# Editing an antibody Fv against a bacterial cupin

An arginine on a loop of the target, a bacterial Cupin 2 conserved barrel domain protein, pairs with a glutamate of the starting antibody's light chain. The site also takes in strands of mixed polar and hydrophobic character and a loop patch of proline, phenylalanine and tyrosine.

Target: MEIPVGNLLRIASDTTDREHIHSLLVNDALRIEQIVSYGHPSPAGFWYDQPDPEWVMLVQGSATLAFDGEGAVNLKAGDYLLIPAHRRHRVESVSADALWLAVHFRQPKVTF

Starting Fv: VH: EVQLVQSGAEVKKPGESLKISCKGSGYTDPRSRNHWVRQAPGQRLEWMGSIHPYYGNTAYNQKFKDRFVFSLDTSVSTAYLQISSLKAEDTAVYYCARDYDRYFPYWGQGTTVTVSS VL: DIQMTQSPSSVSASVGDRVTITCSASQGFYGLYNWYQQKPGKAPKLLIYHASRLQSGVPSRFSGSGSGTDFTLTISSLQPEDFATYYCQYVYDEIATFGGGTKLEIK

The predicted pose of the binder on its target:
């Protein structure tokens, strides 16, 4: 039985007029995605507010993430961070060649 | 609460044009796109394409690249589907939908279009 | 182009039965699968998103599962209000494709 092998650096689309997102793994606990930005930042005035935390790495390129009320973080290739659930953020700028690996995961409900 | 309200039913003759509106409210996720979905009488759902509500970039199902134009008026949070040179086979219900992270939780009520001589 | 094969095209079942509907994509793992219910004269209603997540307000008798290119919707105990047409959907990037639909008729 052979195990399929993917390559995060392989880009399946050649259009550049939008961001492309590919699901690499999905189960009940998490979702792993390849994101190809093609230089498209968040629209002015928009903030993401996500229910699940997101561990994200910039694999290639450069970017700036802004966090509502907390300033901005400049990222270069290889940088990663955890964006907590409901932490408002936006992509302020992103290079045309930017490629990301994102992991969205469900936090278990804590019961005491 | 997110709501999508579409313009009313249309009765048209072949060769005419029409423009269906879809007014949205109650959402702010910039990754959400407006989608158009066609359903001819007794037939399956057909995805027609999408448009980004802020960037304006479009993706069309190849079947709908001609005669079907998506557009926006962001000042009134409204997406439009324009159909030109109407044909009898364009008779269908046209839905707008708005995705959230690549699933469609929000649908308009549908616009019934009848094209007959 | 991604081809979606949804089966069966119709099914007739009794209240209390377990019903399973399947959907297959012609290509691999890059997209996400969703399931919709549509009643006559109404817009589709989301049931299951991202393969297995139950939409808020949808009864727990509905469930989704699958991996790779093969996905299922299960109704564990059919109720009279479940008479409808069911559609799978595959979303790859910003492009979506619906399956052919399954008409569920209650005996």

Numbering runs sequentially along each chain, making that arginine target Arg18. All structures and outcomes here come from computation, and none has been measured in the laboratory. Each candidate is built on the running best and compared with it, and its edits carry forward only if it takes that place.

## Heavy Thr28→Leu + heavy His52→Asn

Heavy Thr28 in CDR-H1 rests against target Phe46, while heavy His52 in CDR-H2 grazes target Pro43. The pair of edits is predicted to strengthen binding, and this candidate becomes the running best.

Leu28 only brushes target Phe46, and Asn52 has no lasting contact. Nearby, heavy Asp29 now meets target Phe46, and heavy Tyr55 trades target Pro43 for Arg18 and His40. The benefit may come from this resettling of neighbours, though neither edit can be credited alone.

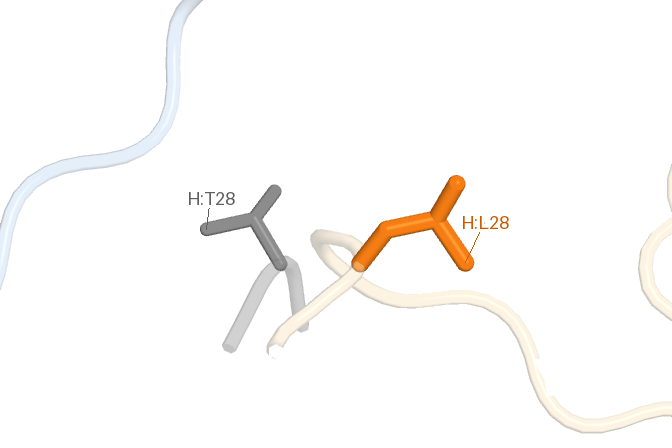
Heavy Thr28→Leu with the old binder laid onto the new pose, old side chain gray and new orange; target residues, blue in other close-ups, are too distant to appear. Dashes in these pictures mark polar contacts in a single prediction; the discussion ignores those that don't recur across predictions.

## Heavy Arg102→Tyr + light Glu94→Tyr

Heavy Arg102 in CDR-H3 forms a salt bridge with target Glu33, touches target Ile21 and lies near the like charge of target Arg31. Light Glu94 in CDR-L3 is the partner of target Arg18. Predicted affinity decreases sharply, and both edits are dropped.

The complex cannot be modelled with confidence. Neutral tyrosines cannot replace either salt bridge, which is a likely cause.

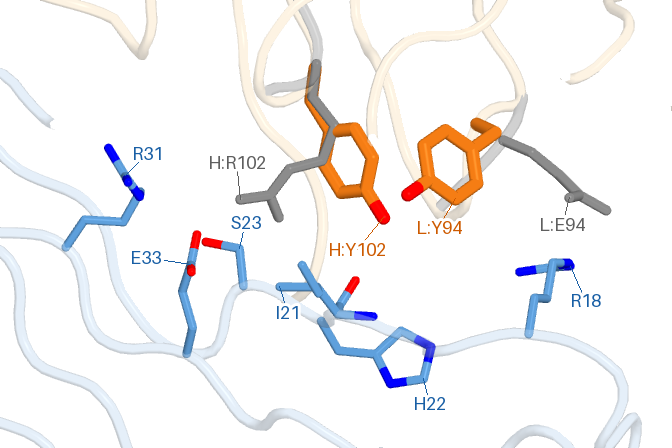
Heavy Arg102→Tyr + light Glu94→Tyr laid onto the earlier pose, with target Arg18, Ile21, Arg31 and Glu33.

## Heavy Tyr54→Ile

In CDR-H2, heavy Tyr54 lies against target Pro43. With isoleucine, predicted binding is weaker, so tyrosine stays.

Ile54 finds no steady partner, and heavy Tyr55 loses target His40. Aromatic rings stack well on proline, and a shorter, branched side chain probably cannot cover the same surface.

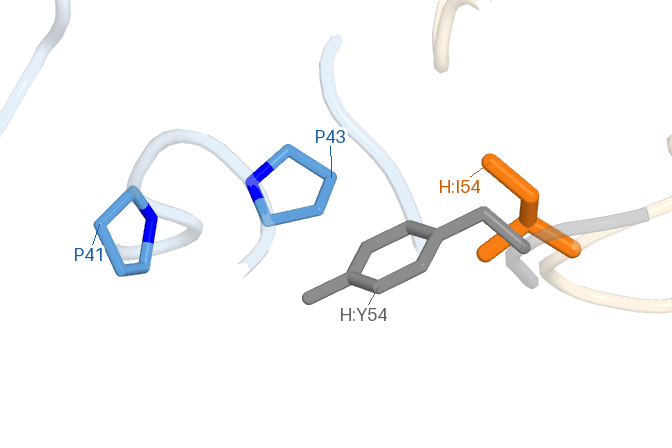
Heavy Tyr54→Ile with target Pro41 and Pro43.

## Heavy Arg31→Lys + light Gly31→Arg

Heavy Arg31 in CDR-H1 makes a salt bridge to target Glu19, lies against target Ile21 and Tyr48, and hydrogen-bonds to the latter. Light Gly31 in CDR-L1 skims target Ser23. The result is a large predicted loss, leaving the running best unchanged.

No reliable pose emerges. Lysine keeps the charge but lacks arginine's flat, hydrogen-bonding guanidinium group, while replacing glycine adds bulk and restricts the backbone. Either could be responsible.

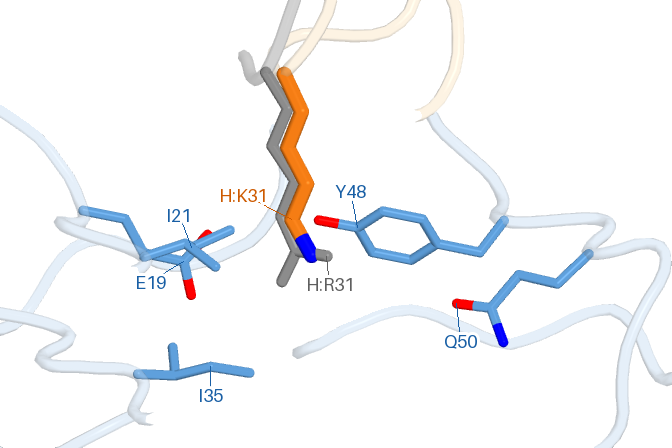
Heavy Arg31→Lys with target Glu19, Ile21 and Tyr48.

## Heavy Asp29→Tyr

Heavy Asp29 in CDR-H1 sits against target Phe46. Predicted affinity is essentially unchanged, and the edit is not adopted.

Tyr29 reaches both Phe46 and Tyr48 of the target, but among other shifts light Asp93 loses a salt bridge to target Arg18. The changes may cancel out.

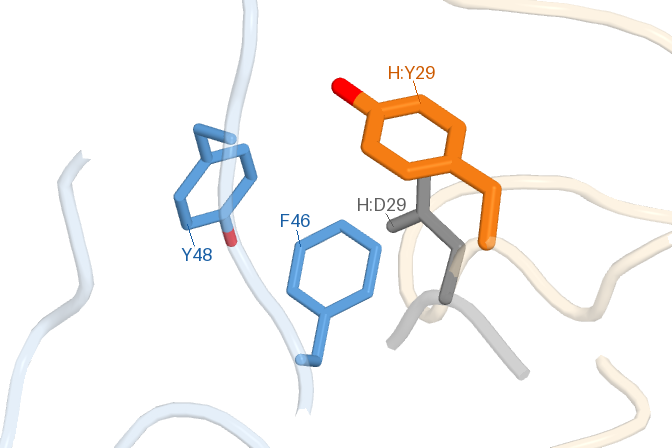
Heavy Asp29→Tyr with target Phe46 and Tyr48.

## Heavy Arg31→Ala + light Ser52→Gln

Heavy Arg31 engages target Glu19, Ile21 and Tyr48, and light Ser52 in CDR-L2 hydrogen-bonds to target Arg106. Together the edits are predicted to weaken binding greatly, and neither is kept.

The binder's placement becomes uncertain. Alanine offers neither the charge nor the reach of arginine. A second loss involving heavy Arg31 suggests that it matters, although the longer glutamine may also fit poorly.

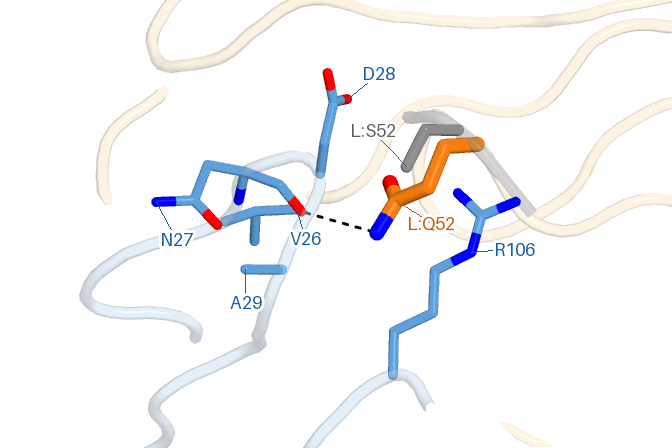
Light Ser52→Gln with target Val26, Asp28 and Arg106.

## Heavy Tyr55→Leu + light Tyr30→Ser

Heavy Tyr55 in CDR-H2 leans on target Arg18 and His40. Light Tyr30 in CDR-L1 touches target Leu24 and shares a backbone hydrogen bond with target Ser23. Predicted binding is far weaker, so both tyrosines remain.

There is no dependable structure to inspect. Serine could in principle keep the backbone bond, making the loss of one or both rings the likelier explanation.

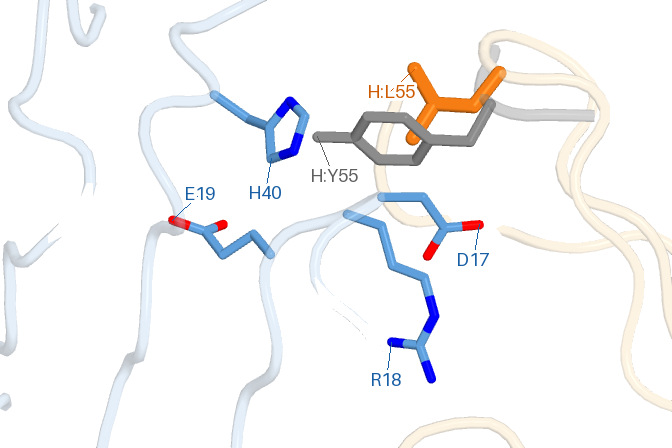
Heavy Tyr55→Leu with target Arg18, Glu19 and His40.

## Heavy Leu28→Ile

Heavy Leu28 makes only glancing contact with target Phe46. Its isomer leaves predicted binding about level, and leucine is retained.

Ile28 has no stable contact, and light Tyr92 slips off target His22. The branching of so peripheral a side chain seems to matter little.

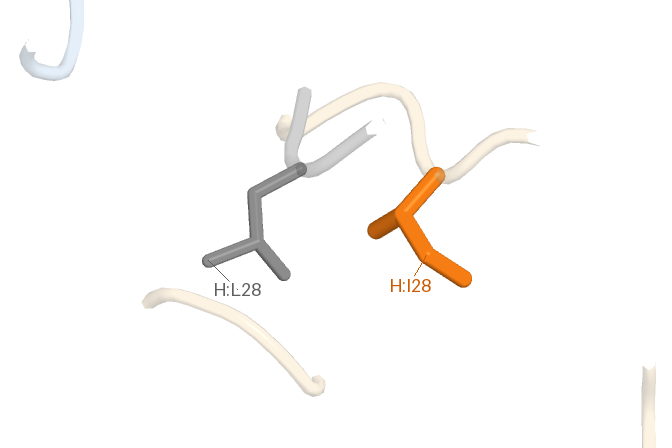
Heavy Leu28→Ile, with no target residue near enough to draw.

## Heavy Asn57→Glu

Heavy Asn57 in CDR-H2 just reaches target Asp17 and Arg18. Glutamate brings a predicted loss and is set aside.

Yet Glu57 lies against target Arg18 and forms a salt bridge with it, so the contacts do not explain the outcome. The cost of stripping water from a charge, or placing it near target Asp17, may outweigh the new pairing.

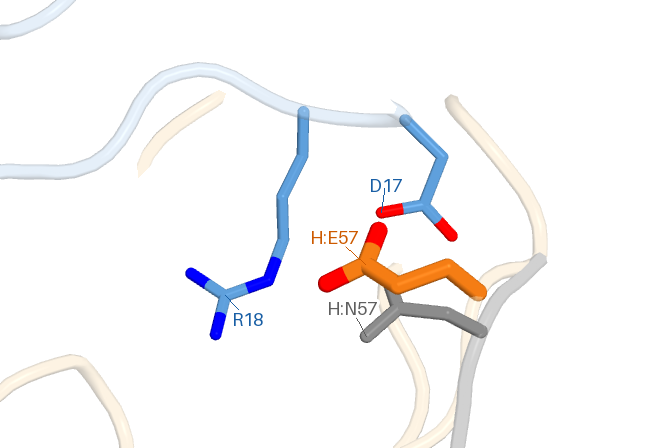
Heavy Asn57→Glu with target Asp17 and Arg18.

## Light Ile95→Thr

Light Ile95 in CDR-L3 has no sustained contact with the target. Predicted affinity increases, making this candidate the running best.

Thr95 has no steady contact either. However, light Asp93 exchanges its salt bridge to target Arg18 for a hydrogen bond to target His22, and heavy Arg102 bonds to target Ser23. Target Arg18 also gains contact with heavy Asn57 and is no longer close to the positive heavy Arg33. The smaller, polar threonine probably acts indirectly, letting the loops settle differently.

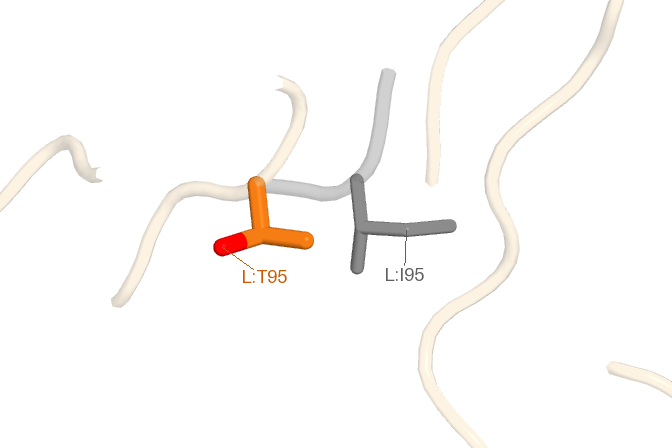
Light Ile95→Thr, with no target residue near enough to draw.

## Heavy Asp29→Leu + light Glu94→Tyr

Heavy Asp29 touches target Phe46, and light Glu94 holds its salt bridge to target Arg18. A large predicted loss follows, and the candidate is discarded.

Its pose is too uncertain to interpret. Heavy position 29 has tolerated tyrosine, whereas both candidates with light Glu94→Tyr fare very badly. That points toward the lost salt bridge without isolating it.

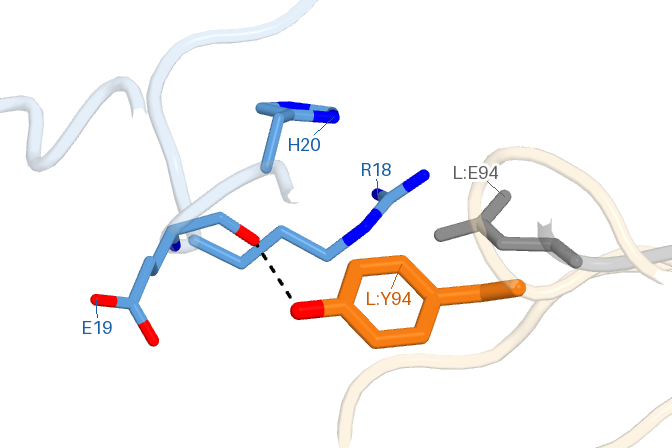
Light Glu94→Tyr with target Arg18, Glu19 and His20.

## Heavy Leu28→Ile + heavy Asp29→Ser

Heavy Leu28 grazes target Pro43 and Phe46, and heavy Asp29 rests on that phenylalanine. Predicted binding weakens, and the running best stands.

Ile28 still brushes target Phe46 and Ser29 still lies against it, so the contacts offer no clear reason. Isoleucine alone is neutral on the earlier background, which hints at serine or the combination.

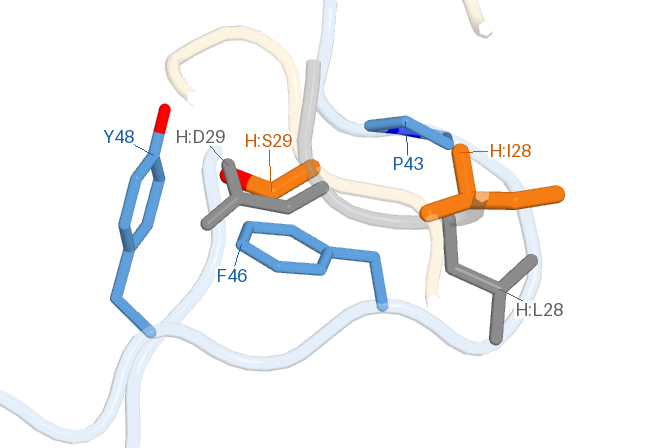
Heavy Leu28→Ile + heavy Asp29→Ser with target Pro43, Phe46 and Tyr48.

## Heavy Tyr55→Asp

Heavy Tyr55, lying against target Arg18 and His40, is now edited alone. Predicted affinity decreases, and the edit is rejected.

Asp55 makes no steady contact, even with the arginine. The binder shifts, gaining contacts through light Tyr30 but losing others, including heavy Asn57 on target Arg18. This position appears to need the ring's surface more than an opposite charge.

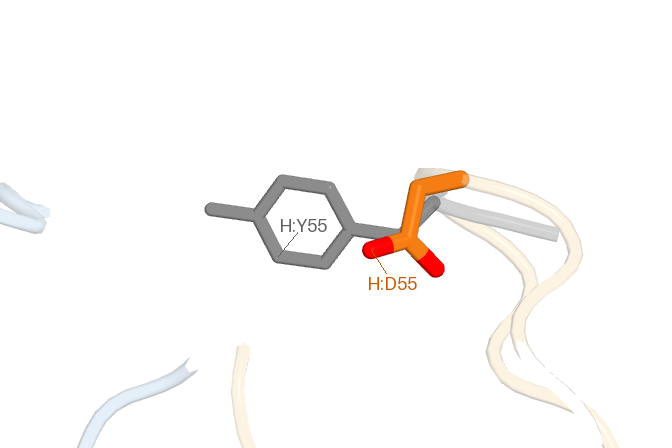
Heavy Tyr55→Asp, with the old binder laid onto the new pose and no target residue near enough to draw.

## Heavy Tyr55→Glu

A longer acid replaces the same tyrosine beside target Arg18 and His40. Predicted binding is much weaker, so tyrosine stays again.

Glu55 likewise finds no lasting partner, and the binder moves. Light Asp93 regains its salt bridge to target Arg18, but heavy Arg31 loses its links to target Glu19 and Ile21 and its hydrogen bond to target Tyr48. That disruption may explain the size of the loss.

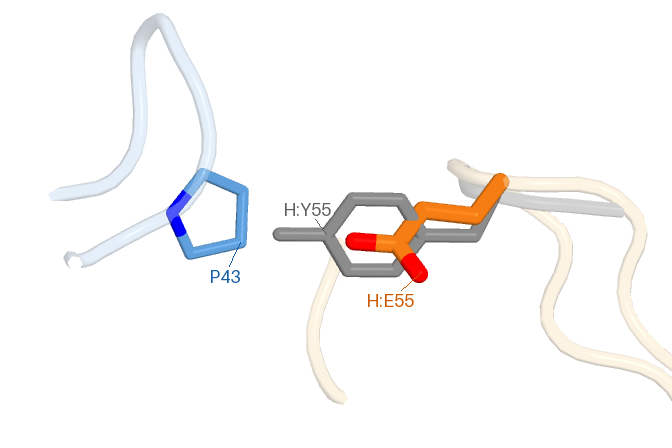
Heavy Tyr55→Glu with target Pro43, the old binder laid onto the new pose.

## Light Arg53→Ile

Light Arg53 in CDR-L2 forms a salt bridge with target Asp52 while sitting near the like-charged target Arg106. The edit is predicted to weaken binding and is not carried forward.

Ile53 rests on target Arg106, but the salt bridge is gone. In the shifted pose, heavy Arg31 also loses its polar bonds to target Glu19 and Tyr48. Relieving the repulsion apparently does not repay these losses.

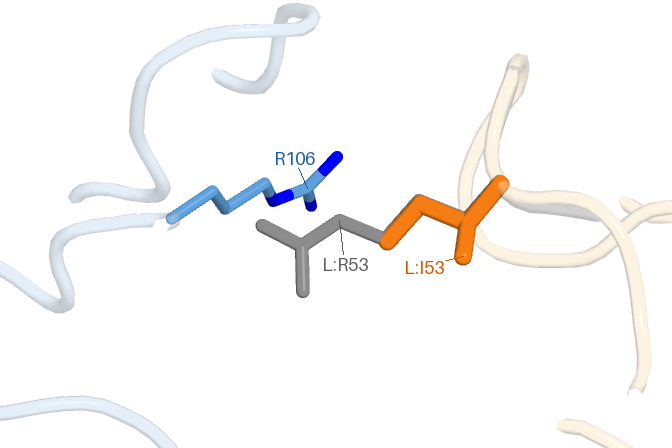
Light Arg53→Ile with target Arg106, the old binder laid onto the new pose.

## Heavy Tyr100→His + light Tyr92→Lys

Heavy Tyr100 in CDR-H3 skims target Asp49, and light Tyr92 in CDR-L3 lies against target Ser23. This candidate gives a predicted gain and becomes the running best.

Neither new residue holds a steady contact. Light His50 gains a hydrogen bond to target Arg106 involving backbone atoms, while other contacts lapse, including heavy Tyr55 on target His40. These changes do not readily explain the gain, and the share of each edit is unknown.

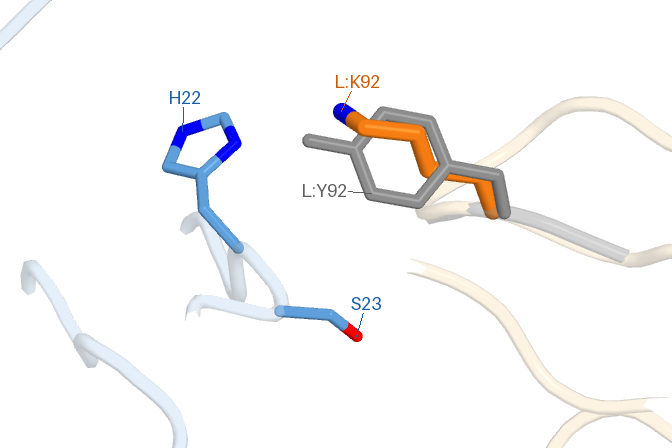
Light Tyr92→Lys with target His22 and Ser23.

## Heavy Tyr55→Arg + light Gly31→Ser

Heavy Tyr55 now lies along target Arg18 and Glu19, and light Gly31 brushes target Val26. Predicted affinity falls steeply, and both edits are dropped.

No trustworthy pose is found. The new arginine may repel target Arg18, or serine may disturb a loop shape that depends on glycine.

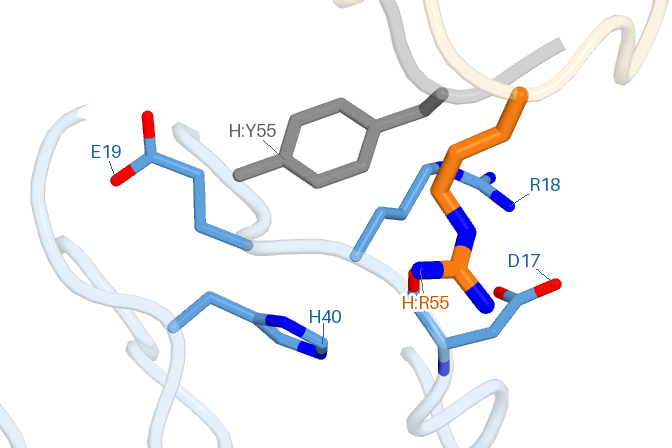
Heavy Tyr55→Arg laid onto the earlier pose, with target Asp17, Arg18, Glu19 and His40.

## Light Arg53→Phe

Light Arg53 still pairs with target Asp52 and lies against target Arg106. Phenylalanine gives a predicted loss, so arginine is retained.

Phe53 keeps contact with target Arg106 but cannot form the salt bridge, and light Ser52 loses its hydrogen bond to target Asp28. As with isoleucine, nonpolar contact seems a poor substitute for the charge pair.

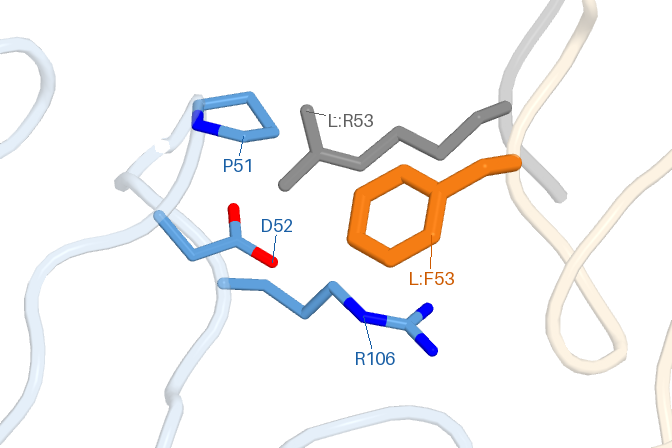
Light Arg53→Phe with target Pro51, Asp52 and Arg106.

## The final design

The overall best carries heavy Thr28→Leu + heavy His52→Asn + heavy Tyr100→His + light Tyr92→Lys + light Ile95→Thr. Its predicted binding is far stronger than that of the starting Fv, and its interface is modelled with moderate confidence.

Final Fv: VH: EVQLVQSGAEVKKPGESLKISCKGSGYLDPRSRNHWVRQAPGQRLEWMGSINPYYGNTAYNQKFKDRFVFSLDTSVSTAYLQISSLKAEDTAVYYCARDHDRYFPYWGQGTTVTVSS VL: DIQMTQSPSSVSASVGDRVTITCSASQGFYGLYNWYQQKPGKAPKLLIYHASRLQSGVPSRFSGSGSGTDFTLTISSLQPEDFATYYCQYVKDETATFGGGTKLEIK

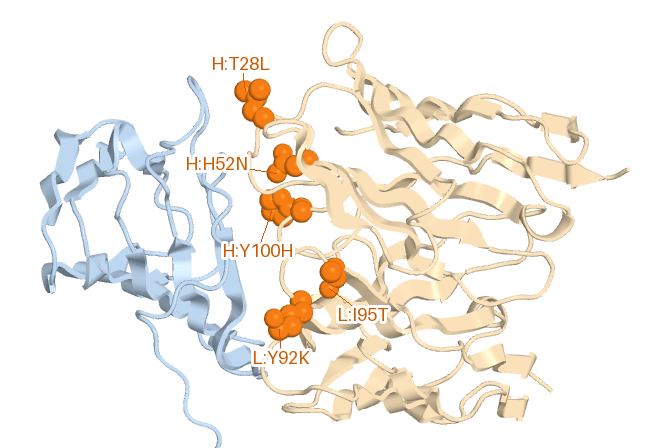
The final complex, with the target pale blue, the binder pale orange and side chains that differ from the start as orange spheres.

## What this target wants from a binder

The predictions favor keeping the established charge pairs: heavy Arg31 with target Glu19, heavy Arg102 with target Glu33, light Glu94 with target Arg18, and light Arg53 with target Asp52. Only light Arg53 is tested alone, so the case for the others rests on paired edits. Heavy Asp101 also pairs with target Arg31 but is never varied.

They also favor tyrosines in CDR-H2, with heavy Tyr54 on target Pro43 and heavy Tyr55 against the loop bearing target Arg18. Glycine is the cautious choice at light position 31, though its replacements always come with another edit.

The predicted gains come from positions with modest contact or none: leucine at heavy 28, asparagine at heavy 52, histidine at heavy 100, lysine at light 92 and threonine at light 95, of which only the last is isolated. The predictions thus favor exploring the margins of this interface, while avoiding acids at heavy 55 and 57, hydrophobic replacements for light Arg53, and the loss of either of those CDR-H2 rings.